# A nanobody against a Plesiomonas shigelloides lectin domain protein

Target sequence: MDIIQSEKEDVTACGNITAPMVAETYMIKNCQTGGVLADSHGKLVVYIGAEYPDQRWAFIQNDSGMKIVNIHNCRCIADSHGTPVVYSGENYADQYWIMEPTAKAGIFKFKNCENNTYLMADNNKACVDAGAEKPSMLWRVSLV

Starting nanobody sequence: EVQLVESGGGLVQAGGSLRLSCVASGITSPFFLMAWYRQPPGNERDWVATIPGSSTSYADSVKGRFTVSRDNAKNTLYLQMNSLEPEDTATYYCWDLKYDIWGQGTLVTVSS

The target was a ricin B lectin domain-containing protein from Plesiomonas shigelloides. The site centred on its hydrophobic strand residues Y26, F59, M99, F108 and V141, bordered by E24, Q61 and the loop from T102 to G106. All structures and binding effects described here were computed, not measured.

In the starting model, binder F32 and L33 in CDR1 and W95 and L97 in CDR3 covered the hydrophobic patch. CDR2 lay beside target Q61, while binder framework residues Y37, W47 and W102 met the target between P101 and A105.

## The polar rim and the hydrophobic centre

Trial 1 changed the binder from S to G at position 29 and from S to Y at position 54. S29 had hydrogen-bonded to target E24, and the S54 backbone to target Q61. Predicted binding was essentially unchanged, so the starting design remained the incumbent, the best so far. G29 had no persistent contact and Y54 only grazed target Q61 and M66, suggesting that neither hydrogen bond was essential.

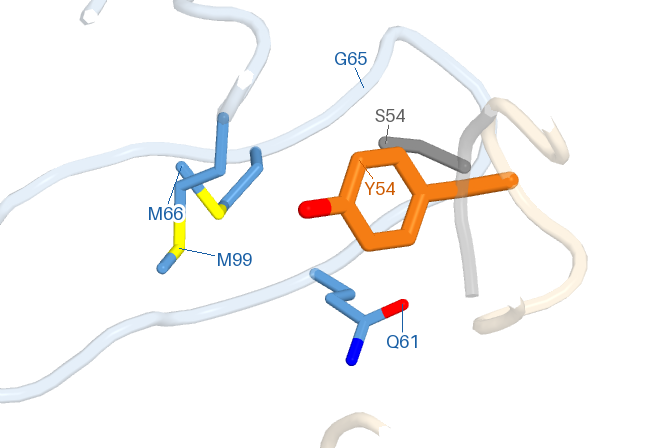
S to Y at position 54 near target Q61, M66 and M99, with the old side chain gray, the new one orange and the target's residues blue. Here and below, any dashes link polar atoms that lie close in one sampled model; the text goes by what most predictions agree on, which may be fewer bonds.

Trial 2 combined G to N at position 53 with L to Y at position 97. G53 had brushed target Q61, while L97 had nestled against target Y26, F108 and V141. The calculation strongly disfavored the pair and gave no reliable pose. Tyrosine may have been too large and polar for the leucine's place, though losing the flexible glycine could also have mattered.

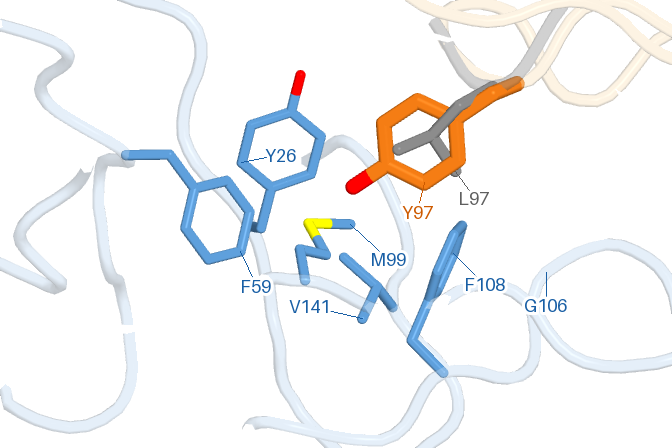
L to Y at position 97, among target Y26, F108 and V141.

In trial 3, T to Y at position 50 accompanied K to M at position 98. T50 had lightly touched target P101; K98 had lain against target L143 and formed a salt bridge with E24. The result was a large predicted loss, with no dependable placement of the binder. Methionine keeps lysine's greasy length but lacks its charge, and tyrosine may have crowded target P101.

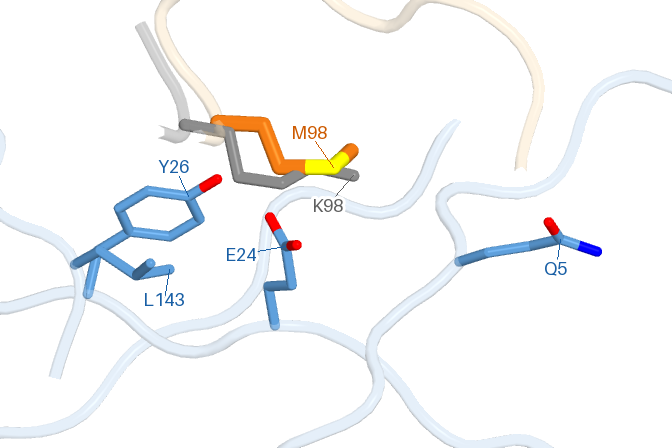
K to M at position 98, beside target E24, Y26 and L143.

Trial 4 made S to T at position 54, where the backbone had bonded to target Q61, and L to W at position 97, over target Y26, F108 and V141. These substitutions were expected to reduce affinity sharply. No trustworthy complex emerged, but an indole too bulky for the hydrophobic recess was a plausible cause.

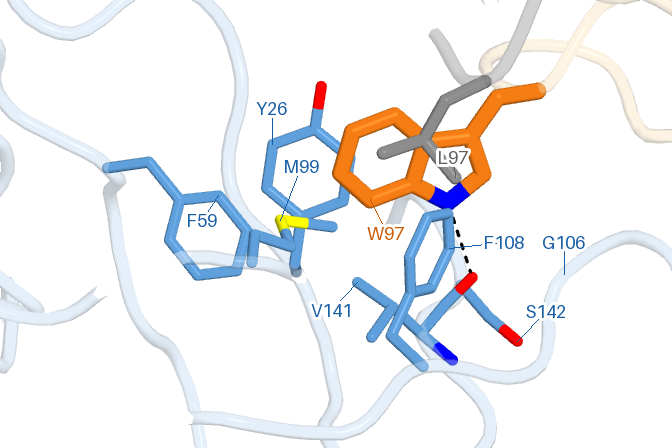
L to W at position 97, with target Y26, M99, F108 and V141.

## CDR2 beside target Q61

Trial 5 paired P to I at position 52 with S to Y at position 54. P52 had skimmed target Q61, the partner of the S54 backbone. The calculation favored this variant, which became the incumbent. I52 lightly touched target Q61 and M99, and Y54 made no lasting contact, so the contacts explained little. Replacing proline frees a backbone NH and may have let the loop settle differently, but neither substitution was tested alone.

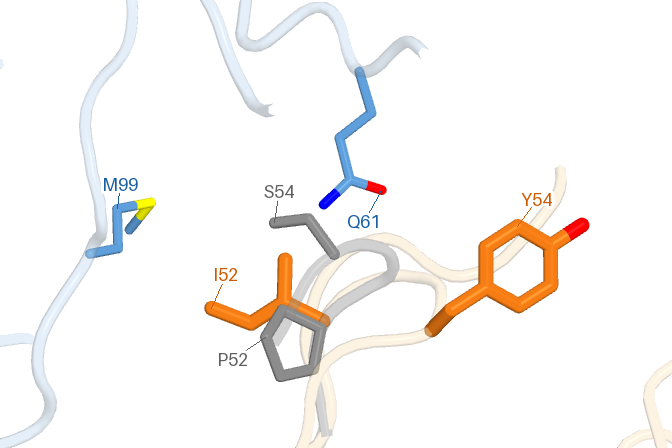
P to I at position 52 and S to Y at position 54 near target Q61 and M99, with the old binder laid onto the new pose.

## CDR3 and the hydrophobic patch

Trial 6 introduced L to Q at position 33 and K to E at position 98. L33 had rested on target M99 and F108, and K98 had paired with target E24. The combination was computed to be highly unfavorable, leaving the binding mode unresolved. An amide on a nonpolar surface and an acid facing another acid were both likely liabilities.

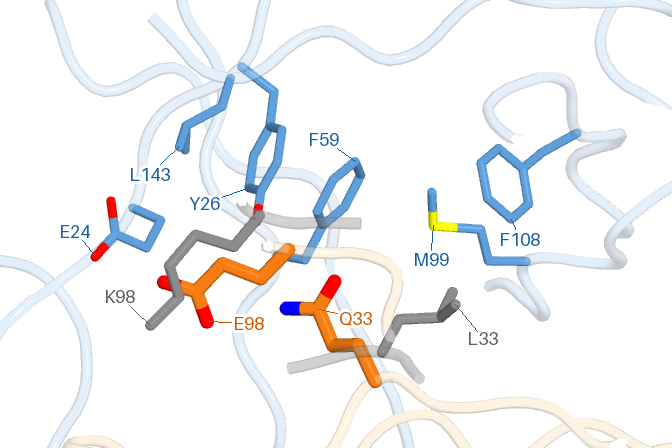
L to Q at position 33 and K to E at position 98, with target E24, M99, F108 and L143.

Trial 7 took G to Y at position 53, on the fringe of target Q61, and L to E at position 97, against target Y26, F108 and V141. A large predicted loss followed, without a credible pose. Burying a carboxylate among hydrophobic residues is costly, and tyrosine may also have strained the CDR2 turn.

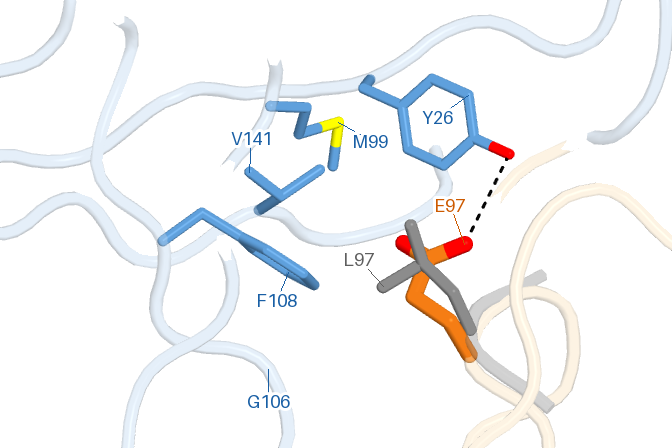
L to E at position 97, facing target Y26, F108 and V141.

In trial 8, the substitutions were L to I at position 97 and K to M at position 98. The leucine had contacted target Y26, F108 and V141, and the lysine target E24 and L143. The pair was strongly disfavored by the calculation, and the binder could not be placed with confidence. The missing charge might have sufficed, or isoleucine's branching near the backbone may have fitted poorly.

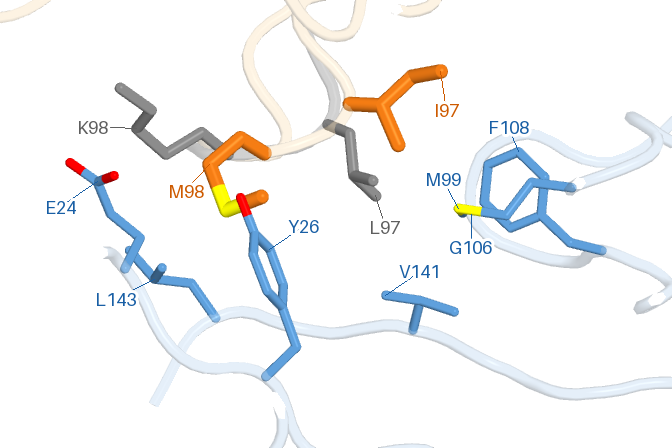
L to I at position 97 and K to M at position 98, laid onto the earlier design's pose beside target E24, Y26, F108 and L143.

Trial 9 joined I to V at position 52 with W to Y at position 95. I52 had made glancing contact with target Q61 and M99, whereas W95 had lain across target A105, G106 and F108. Affinity was expected to fall steeply, and the geometry became uncertain. Tyrosine perhaps could not cover the surface that tryptophan did, although valine may have contributed.

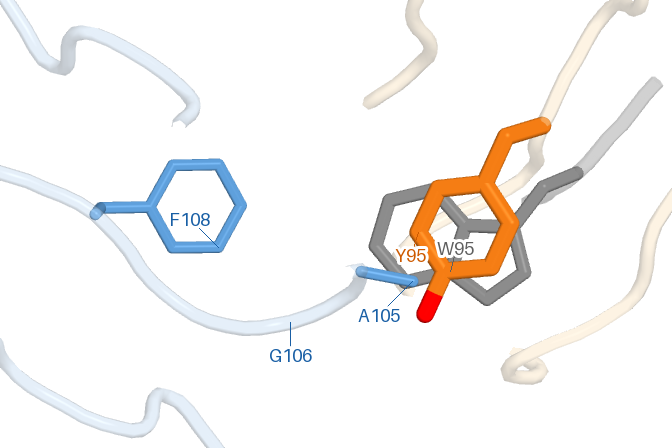
W to Y at position 95, against target A105, G106 and F108.

Trial 10 made L to Q at position 97 and K to G at position 98, replacing the residues on the target's hydrophobic centre and E24, respectively. This was computed to be very unfavorable, with no convincing docked arrangement. It presumably sacrificed nonpolar packing and the salt bridge together.

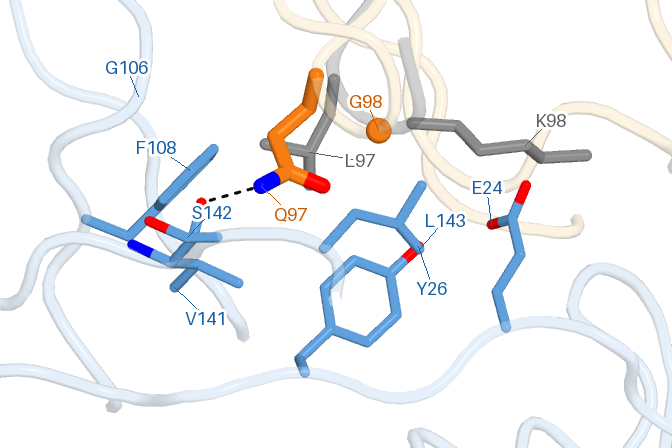
L to Q at position 97 and K to G at position 98, near target E24, Y26, F108 and V141.

## The E24 edge and the A105 loop

Trial 11 combined S to G at position 29 with D to N at position 100. S29 had hydrogen-bonded to target E24, and D100 had no stable partner on the target. There was a predicted gain, and both substitutions entered the incumbent. Neither new residue held a target contact, leaving the gain unexplained. Removing a negative charge may have helped against this acidic target, but that effect was not isolated.

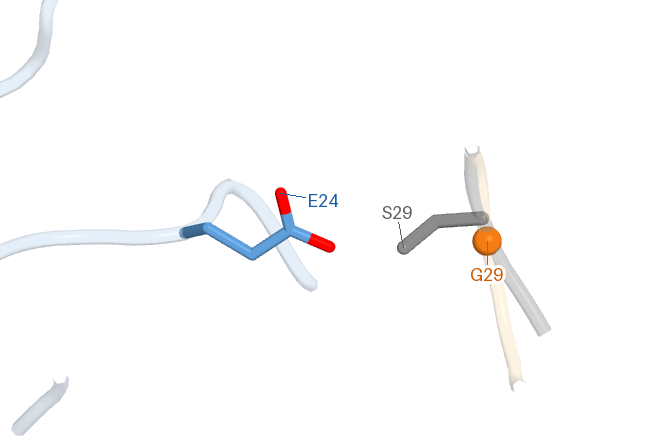
S to G at position 29, beside target E24.

Trial 12 tested G to N at position 53, at the margin of target Q61, with W to F at position 95, which had covered target A105, G106 and F108. The calculation heavily disfavored the variant and yielded no secure pose. Both smaller aromatics at position 95 had now fared badly, consistent with a need for the full indole, though each came with a CDR2 substitution.

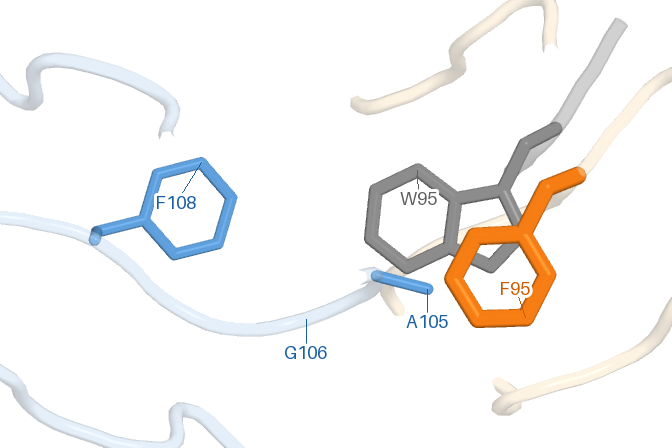
W to F at position 95, with target A105, G106 and F108.

## CDR1 and CDR2 around target M99

Trial 13 brought L to V at position 33 and M to Q at position 34. L33 had sat against target M99 and F108; M34 had not consistently reached the target. The pair was expected to enhance affinity and was carried forward.

V33 only grazed target F108, and Q34 had no steady contact. Elsewhere, the binder's Y54 backbone gained a hydrogen bond to target Q61 and its S57 met target P101, while binder F32 lost contact with target M66 and binder W95 with target F108. The substitutions may have let the nanobody settle toward CDR2.

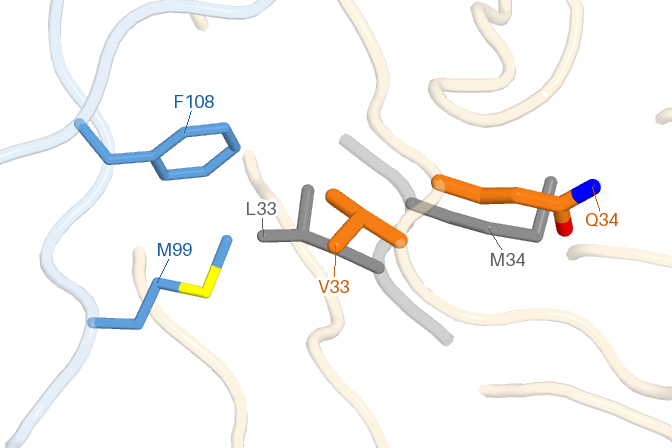
L to V at position 33 and M to Q at position 34, with target M99 and F108.

Trial 14 made I to V at position 52 and S to Y at position 55. In the new incumbent, I52 had packed against target M99 and F108, and both its backbone and S55 had hydrogen-bonded to target Q61. The outcome was a predicted loss. V52 kept the backbone bond and M99 but no longer reached F108, while Y55 traded its hydrogen bond for contact with target I98. Either missing interaction could have been responsible.

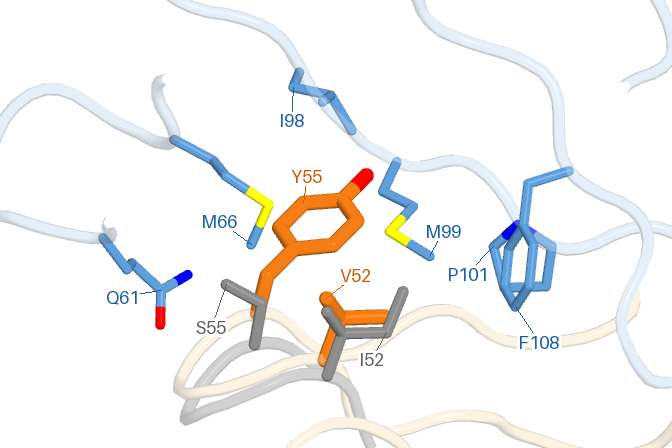
I to V at position 52 and S to Y at position 55, among target Q61, I98, M99 and F108.

In trial 15, T to V at position 28 came with V to F at position 33. The old residues had just brushed target E24 and F108, respectively. The variant was computed to be much less favorable. V28 had no persistent contact. F33 packed against target M99 and F108, but binder F32 lost target Y26 and M99, and binder S57 left target P101. The larger ring seemed to make its contacts by displacing other parts of the binder.

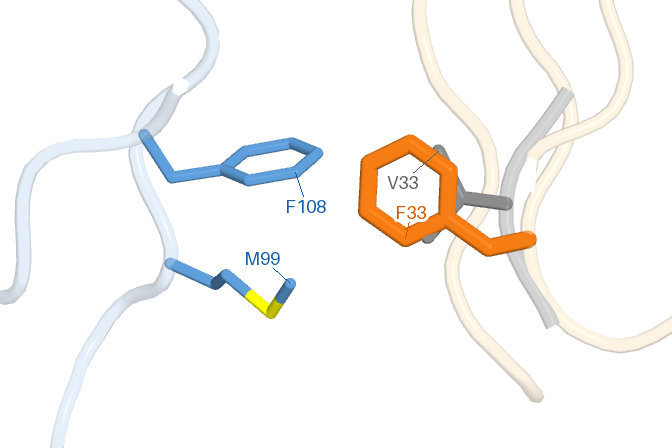
V to F at position 33, against target M99 and F108.

Trial 16 paired G to N at position 29 with S to D at position 55. G29 had skimmed target E24, and S55 had hydrogen-bonded to target Q61. The calculation disfavored the pair. N29 made no lasting contact, D55 kept the hydrogen bond, and binder F32 regained target M66. These contacts did not account for the loss; added negative charge or reduced loop flexibility might have.

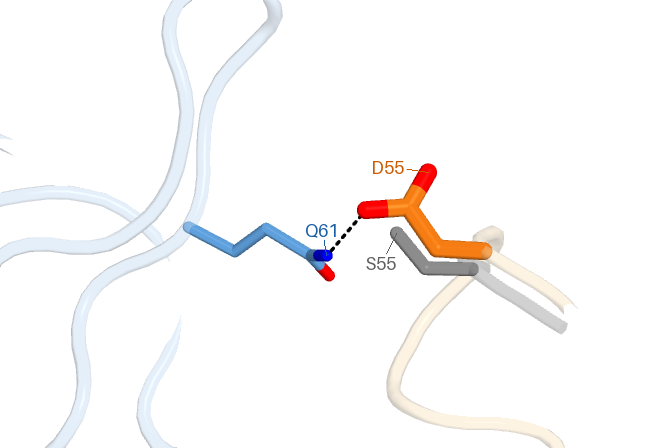
S to D at position 55, beside target Q61.

## The whole interface

The best design came from trial 13 and showed a large predicted gain over the start. It carried G29, V33, Q34, I52, Y54 and N100. In its confidently modelled interface, Y54 lay along target Q61 and N62 and hydrogen-bonded to the backbone of target N62 and D63.

Final nanobody sequence: EVQLVESGGGLVQAGGSLRLSCVASGITGPFFVQAWYRQPPGNERDWVATIIGYSTSYADSVKGRFTVSRDNAKNTLYLQMNSLEPEDTATYYCWDLKYNIWGQGTLVTVSS

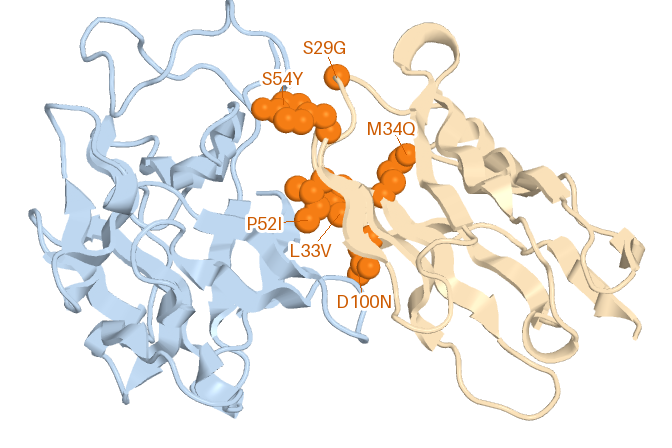
The whole final complex, with the target pale blue, the binder pale orange and the side chains that differ from the start as orange spheres.

The predictions favored a hydrophobic core of binder residues: F32 on target Y26, F59 and M99, I52 on M99 and F108, L97 on F108 and V141, and the broad W95 ring on A105 and G106. Around it, they favored a positive K98 opposite target E24, CDR2 hydrogen bonds to target Q61 with a small neutral side chain at binder position 55, and framework aromatics along target P101 to A105. A compact nonpolar residue suited binder position 33.

Because substitutions came in pairs, these individual preferences remained inferences. The calculations argued against replacing L97 with anything bulkier, polar or differently branched, shrinking W95, removing the positive charge of K98, or putting glutamine or phenylalanine at position 33. Replacing G53 also fared badly, though only ever alongside a core substitution. Overall, the predictions favored side chains sized to let their neighbours stay seated on the target.